Side-chain substitutions in a minibinder against an anti-sigma factor antagonist

The target is an anti-sigma factor antagonist from Micromonosporaceae.

Target sequence: MSLFMERASTPQATHEVEVLPDAVRVSLAGEFDLMTEQDLTTWLVGAIEAHPGRPVEVDMDRVTFLDSSGIRVLLSAHGLAARHGGSFRLTRASGMVREVLDIVDVYAFLSGEGDGGEAGPLAV

Starting binder sequence: SLTLEEKKRRYAIFFKFFQFVEDEGLSEEDAIEAVAEELGEDPEDIYEELKSHNYTRRQARALYDYAQ

This is the structural model for those sequences.
């Protein structure tokens, strides 16, 4: 790491990727809105394309804010994973984040509890 | 689980509470009274609702907007 470069700016959002025996886990942290839309897209598309056919598990435990832009990216990534022969599910959404997902009625679809037999709502 | 109307009430309480405190500069106690008056509720019920969750203003605004 360059010792003089990254003076301690705290990014609004971060991610970590873990390749596990039965899934690829992307752990998200922070706030996801329009300012992080491109980053979130890059992170999820990257994980899916690097591990085609694998289940992708997105851990939301450390996510503290989610709005329509973040939801659009999650919905898009869900479809992308399916097109690559894999699967996509959220885990551990809580607090405000879970409440937003429930209000717009996409939690069952994004968490995998709905099994994907019907297309989820595209509401935002 | 809460009905949509119960969720709308909760989010309105938080959103308006933050408006009174942060935009109008009321004390928390005065903001509770103002929310109670606006919604036609007992201030003690407003206080209990505010204690039940720990939303930031940003979170309350988003929840309020989405629940409409």

All structures and binding outcomes here are computed predictions, and none has been measured.

The first variant changes binder Leu4 to Pro and Tyr11 to Leu, both in helix 1. In terms of binding, it is predicted to be far inferior to the starting design, which remains the incumbent, the best design so far and the basis of the next variant. No reliable pose emerges. Leucine cannot keep Tyr11's hydrogen bond to target Glu99, and proline may disturb the helix.

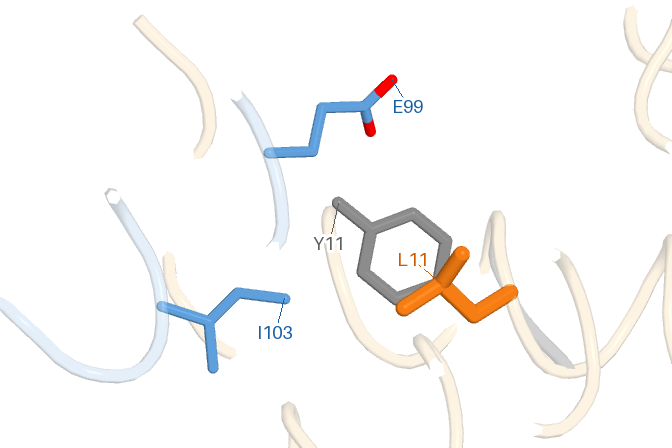
Tyr11 to Leu is laid onto the incumbent's pose, with the old side chain gray, the new one orange, and target Glu99 and Ile103 blue. In every panel, a dashed line is a polar contact in that particular model; the text counts only contacts that most of the models share.

Changing binder Asn54 to Pro and Tyr55 to Phe in a loop, with Gln59 to Leu in helix 4, greatly decreases predicted affinity. The binder's placement becomes uncertain. Tyr55 hydrogen-bonds to target Glu99 and Gln59 to the backbone of target Thr64, and their nonpolar replacements lack the groups to do so.

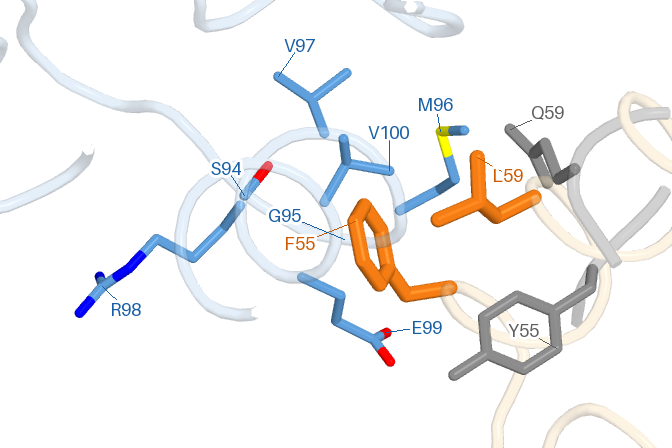
Gln59 to Leu and Tyr55 to Phe are overlaid on the incumbent's pose near target Met96 and Glu99.

The model says Lys51 to Glu in helix 3, with His53 to Tyr and Asn54 to Gly in the loop, severely weakens the interface. No dependable pose results. The old contacts do not explain this, amounting only to His53 grazing target Glu99.

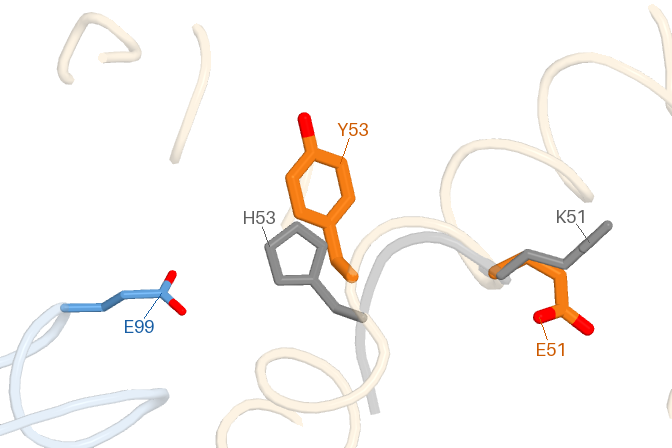
His53 to Tyr and Lys51 to Glu appear on the incumbent's pose with target Glu99.

Our model suggests that His53 to Asn, with Arg58 to Leu and Tyr66 to Met in helix 4, greatly hinders recognition of the target. The variant cannot be placed confidently. Leucine cannot form Arg58's salt bridges to target Glu31 and Asp33, and methionine lacks the hydroxyl of Tyr66, which hydrogen-bonds to the backbone of target Ser68.

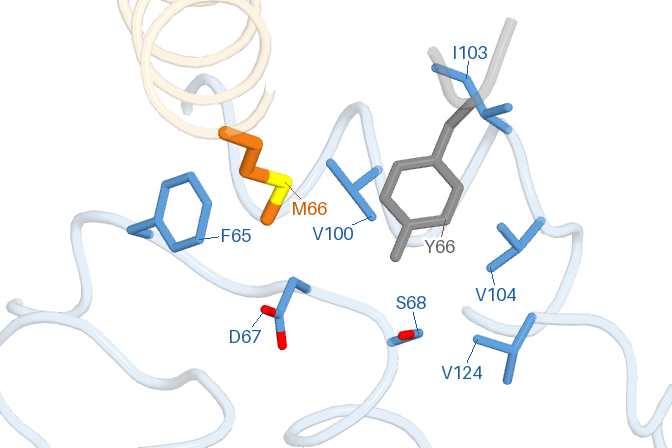
Tyr66 to Met is laid onto the incumbent's pose beside target Asp67, Ser68 and Val100.

For binding the target, Tyr11 to Phe with Arg58 to Glu is expected to be far inferior to the incumbent. With no trustworthy pose, the reasons are inferred: glutamate would bring a negative charge to the target's acidic Glu31 and Asp33, while phenylalanine keeps the ring but drops the hydroxyl that reaches target Glu99.

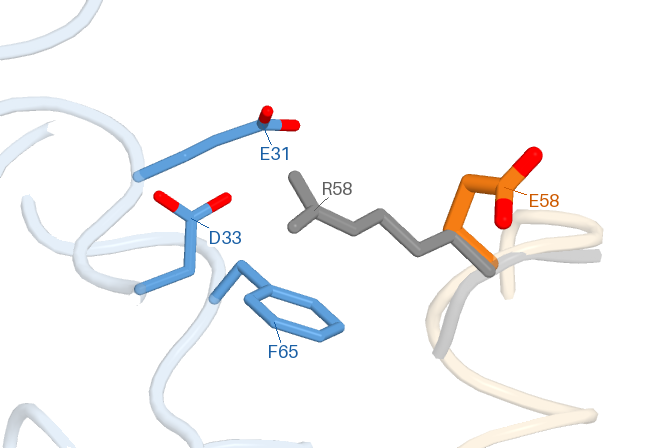
Arg58 to Glu is overlaid on the incumbent's pose beside target Glu31, Asp33 and Phe65.

Within binder helix 4, changing Ala62 to Leu, Tyr66 to Met and Ala67 to Trp decreases predicted affinity. Leu62 reaches beyond target Phe65 to Asp67 and Val100, and Trp67 rests against target Ile103. However, Met66 gives up target Asp67 and Ser68, lying against Val100 and Ile103, and binder Leu63 loses target Glu99. The added packing apparently fails to cover these losses.

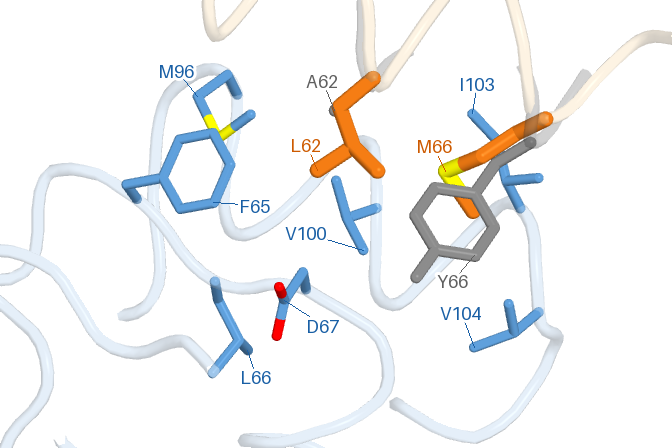
Tyr66 to Met and Ala62 to Leu are shown among target Phe65, Asp67, Val100 and Ile103.

The model says Leu50 to Phe in helix 3, with Ala67 to Phe, sharply weakens the interface. Binder position 50 makes no lasting target contact either way. Phe67 presses on target Ile103, which alanine only brushes, but the pose shifts and binder Tyr66 loses its packing on target Asp67 and its hydrogen bond to Ser68. Either new ring might be too bulky.

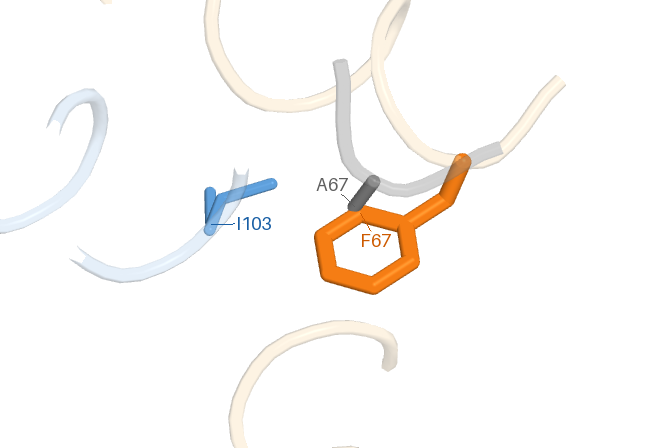
Ala67 to Phe is shown beside target Ile103.

Our model suggests that Tyr11 to Arg, Arg58 to Glu and Ala67 to Val together strongly hinder recognition. No convincing pose is found. Arg11 could in principle pair with target Glu99, but Glu58 would again replace two salt bridges with likely repulsion.

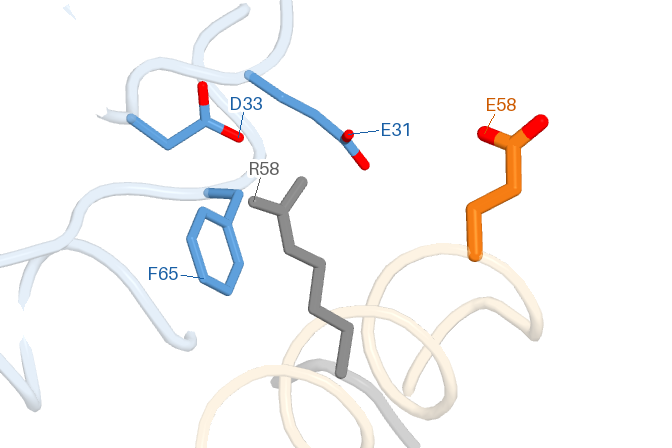
Arg58 to Glu sits on the incumbent's pose with target Glu31, Asp33 and Phe65.

In terms of predicted binding, Phe14 to His in helix 1, with Arg61 to Glu and Tyr66 to Ala in helix 4, makes the binder superior to the incumbent. All three substitutions carry forward. Binder positions 14 and 61 have no steady target contact before or after. Ala66 abandons target Asp67 and Ser68 and only skims Val100, Ile103 and Val104. Meanwhile, binder Leu4 and Lys7 gain packing on target Ile103, and binder Leu63 on target Val100. Removing the ring may let the helices settle onto this hydrophobic patch, though no substitution is tested alone.

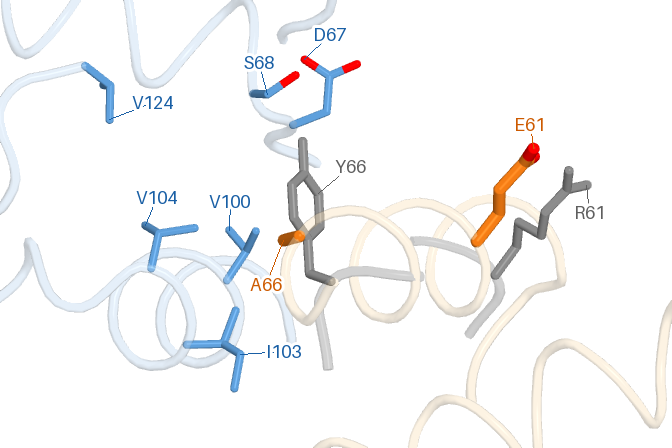
Tyr66 to Ala and Arg61 to Glu appear with target Asp67, Ser68, Val100 and Ile103.

Within the new incumbent, changing Leu4 to Phe and Arg58 to Trp greatly decreases computed affinity. Phe4 still meets target Ile103 and Trp58 still meets target Phe65, but the salt bridges to target Glu31 and Asp33 vanish. Packing alone seems insufficient at position 58.

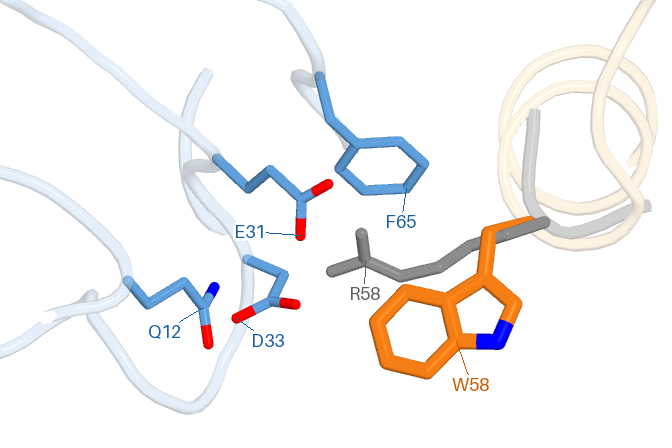
Arg58 to Trp is shown with target Glu31, Asp33 and Phe65.

The model says Tyr11 to Phe, Tyr55 to Ile and Ala67 to Ser leave the interface much weaker. The pose is unreliable, but both hydroxyls that bond to target Glu99 are gone, and serine would bring a polar group to the target's nonpolar Ile103.

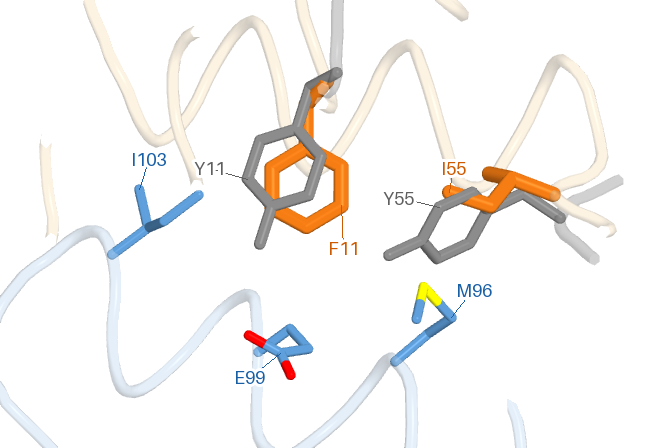
Tyr11 to Phe and Tyr55 to Ile appear near target Met96, Glu99 and Ile103.

Our model suggests that Leu63 to Ile and Ala67 to Ile, both in helix 4, severely hinder recognition. Leu63 touches target Met96, Glu99 and Val100, whereas Ile63 keeps only Met96. Position 67 stays on target Ile103 and binder Ala62 gains target Asp67, but binder Leu4 and Tyr55 lose their contacts. Isoleucine branches close to the backbone, which may fit poorly here despite its hydrophobicity.

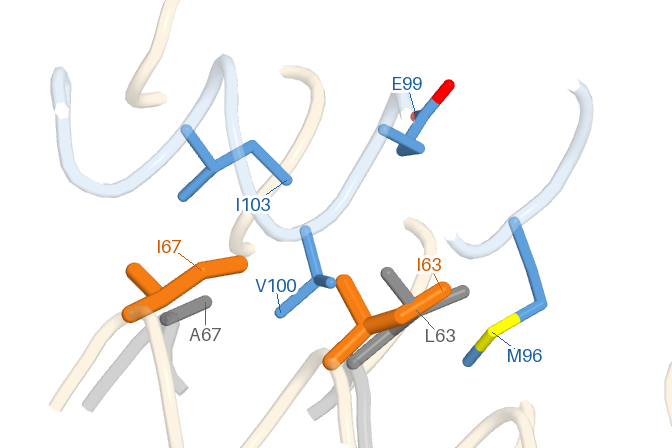
Leu63 to Ile and Ala67 to Ile are shown with target Met96, Glu99, Val100 and Ile103.

As a binder, the variant with Arg58 to Gln and Gln59 to Lys is predicted to be far inferior to the incumbent. Both positions still pack against target Phe65, and Lys59 retains target Met96, but neutral Gln58 forms no salt bridges. Binder Leu4 also leaves target Ile103 and binder Tyr55 leaves target Glu99, suggesting a wider loosening.

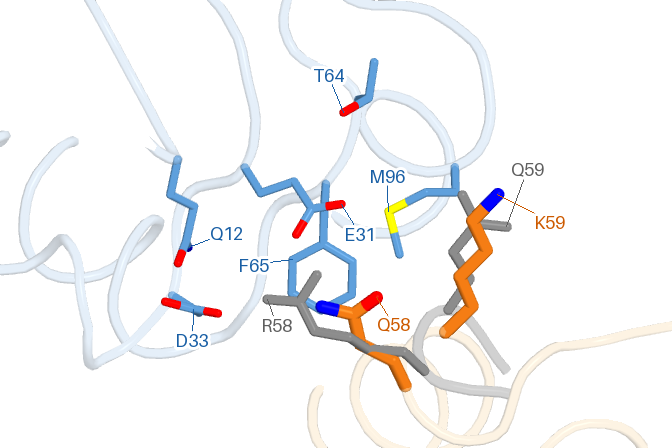
Arg58 to Gln and Gln59 to Lys appear among target Glu31, Asp33, Phe65 and Met96.

Changing binder Val21 to Met in helix 1, Asn54 to Gly and Ala66 back to Tyr decreases modelled affinity. Positions 21 and 54 make no stable target contact. Tyr66 packs broadly and hydrogen-bonds to target Ser68 again, yet binder Leu4, Lys7 and Ala67 all lose target Ile103. This supports, without proving, the idea that a well-connected residue can cost more elsewhere than it gains locally.

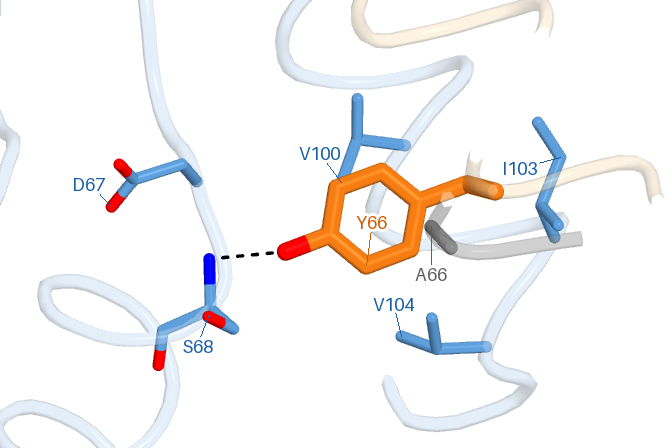
Ala66 to Tyr is shown with target Asp67, Ser68, Val100, Ile103 and Val104.

The model says Tyr11 to Met with Ala67 to Asn greatly weakens the interface. Both new residues still touch target Ile103, which gains binder Leu63 as a partner and loses binder Leu4. The hydrogen bond from position 11 to target Glu99 disappears, a plausible part of the cost.

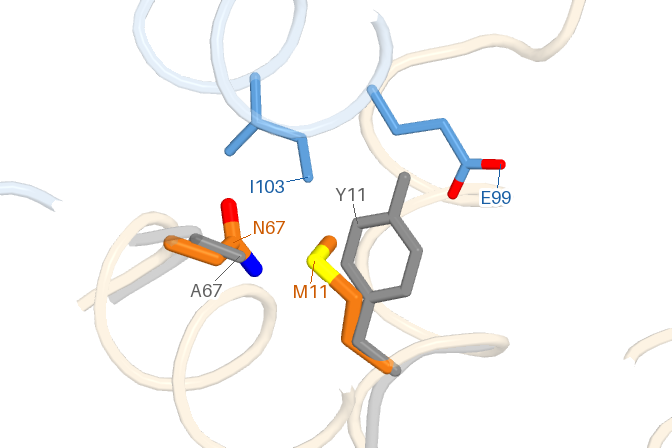
Tyr11 to Met and Ala67 to Asn appear beside target Glu99 and Ile103.

Our model suggests that Leu4 to Val with Gln59 to Leu badly hinders recognition. No clear pose emerges. The shorter valine may not reach target Ile103, and leucine removes the polar tip of Gln59, which lies against target Phe65 and Met96 in the incumbent.

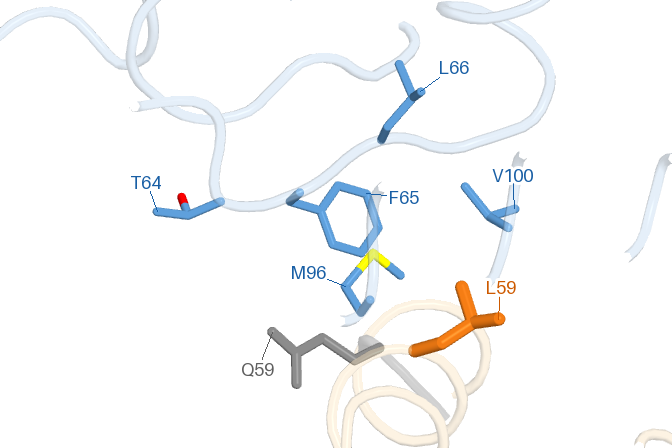
Gln59 to Leu is laid onto the incumbent's pose near target Thr64, Phe65 and Met96.

In terms of expected binding, Arg58 to Lys, Leu63 to Gln and Ala66 to Leu make the binder far inferior to the incumbent. Its placement is uncertain, and any of the three could contribute. Lysine keeps the charge but lacks arginine's broad, forked head, glutamine puts polarity against target Met96 and Val100, and leucine restores bulk at position 66.

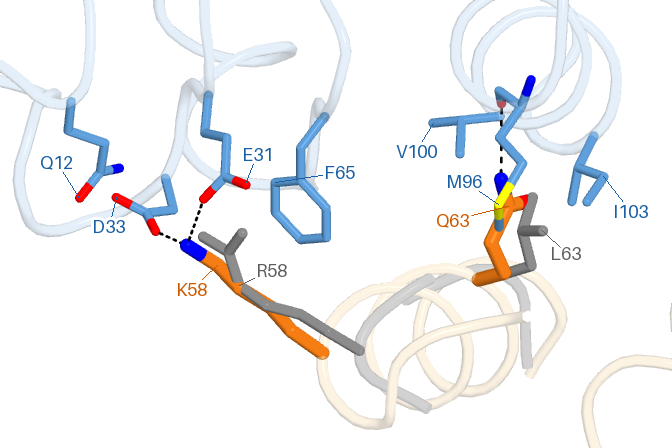
Arg58 to Lys and Leu63 to Gln are shown with target Glu31, Asp33, Met96 and Val100.

Within the binder, changing His53 to Gln in the loop and Ala62 to Val in helix 4 increases predicted affinity, and this variant becomes the incumbent. Ala62 touches only target Phe65, whereas Val62 also reaches target Asp67 and Met96. Gln53 grazes target Glu99, where histidine has no steady contact. Valine plausibly fills spare room, although the two effects cannot be separated.

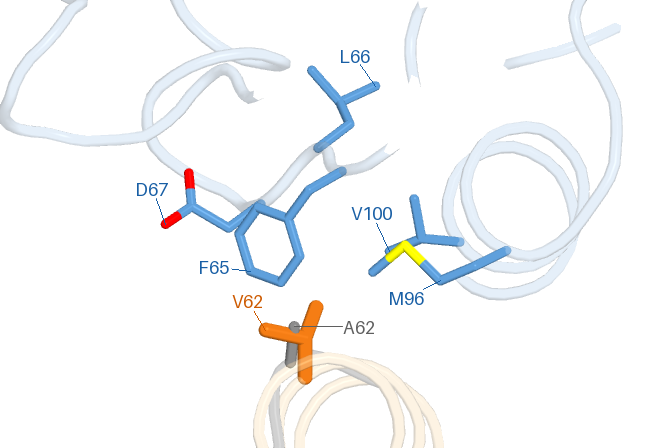
Ala62 to Val is shown among target Phe65, Asp67 and Met96.

This last variant is the best overall, with a confidently modelled interface and far better predicted binding than the start. It carries Phe14 to His, His53 to Gln, Arg61 to Glu, Ala62 to Val and Tyr66 to Ala.

Final binder sequence: SLTLEEKKRRYAIHFKFFQFVEDEGLSEEDAIEAVAEELGEDPEDIYEELKSQNYTRRQAEVLYDAAQ

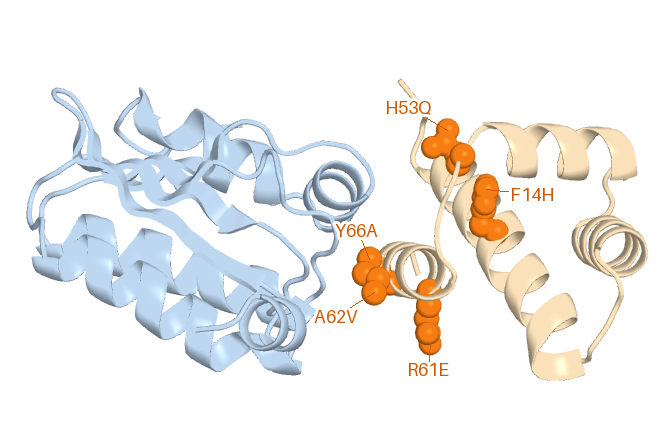
The final complex shows the target in pale blue and the binder in pale orange, with side chains that differ from the start as orange spheres.

The predictions favor a binder that combines polar anchors with closely fitted packing, though every preference is inferred from grouped substitutions. Binder position 58 calls for arginine, which bridges target Glu31 and Asp33 while lying against Phe65. Tyrosines at binder positions 11 and 55 supply hydrogen bonds to target Glu99, and glutamine at 59 bonds to the backbone of target Thr64 while touching Phe65 and Met96.

For packing, the predictions favor valine at binder position 62 against target Phe65, Asp67 and Met96, and leucine at 63 against target Met96, Glu99 and Val100. Alanines at 66 and 67 appear to leave room for binder Leu4 and Lys7 to join Ala67 on target Ile103. The changes to avoid are replacing Arg58, stripping the polar groups from positions 11, 55 or 59, swapping Leu63 for isoleucine or glutamine, and adding bulk at 66 or 67, even when the larger residue makes more contacts of its own.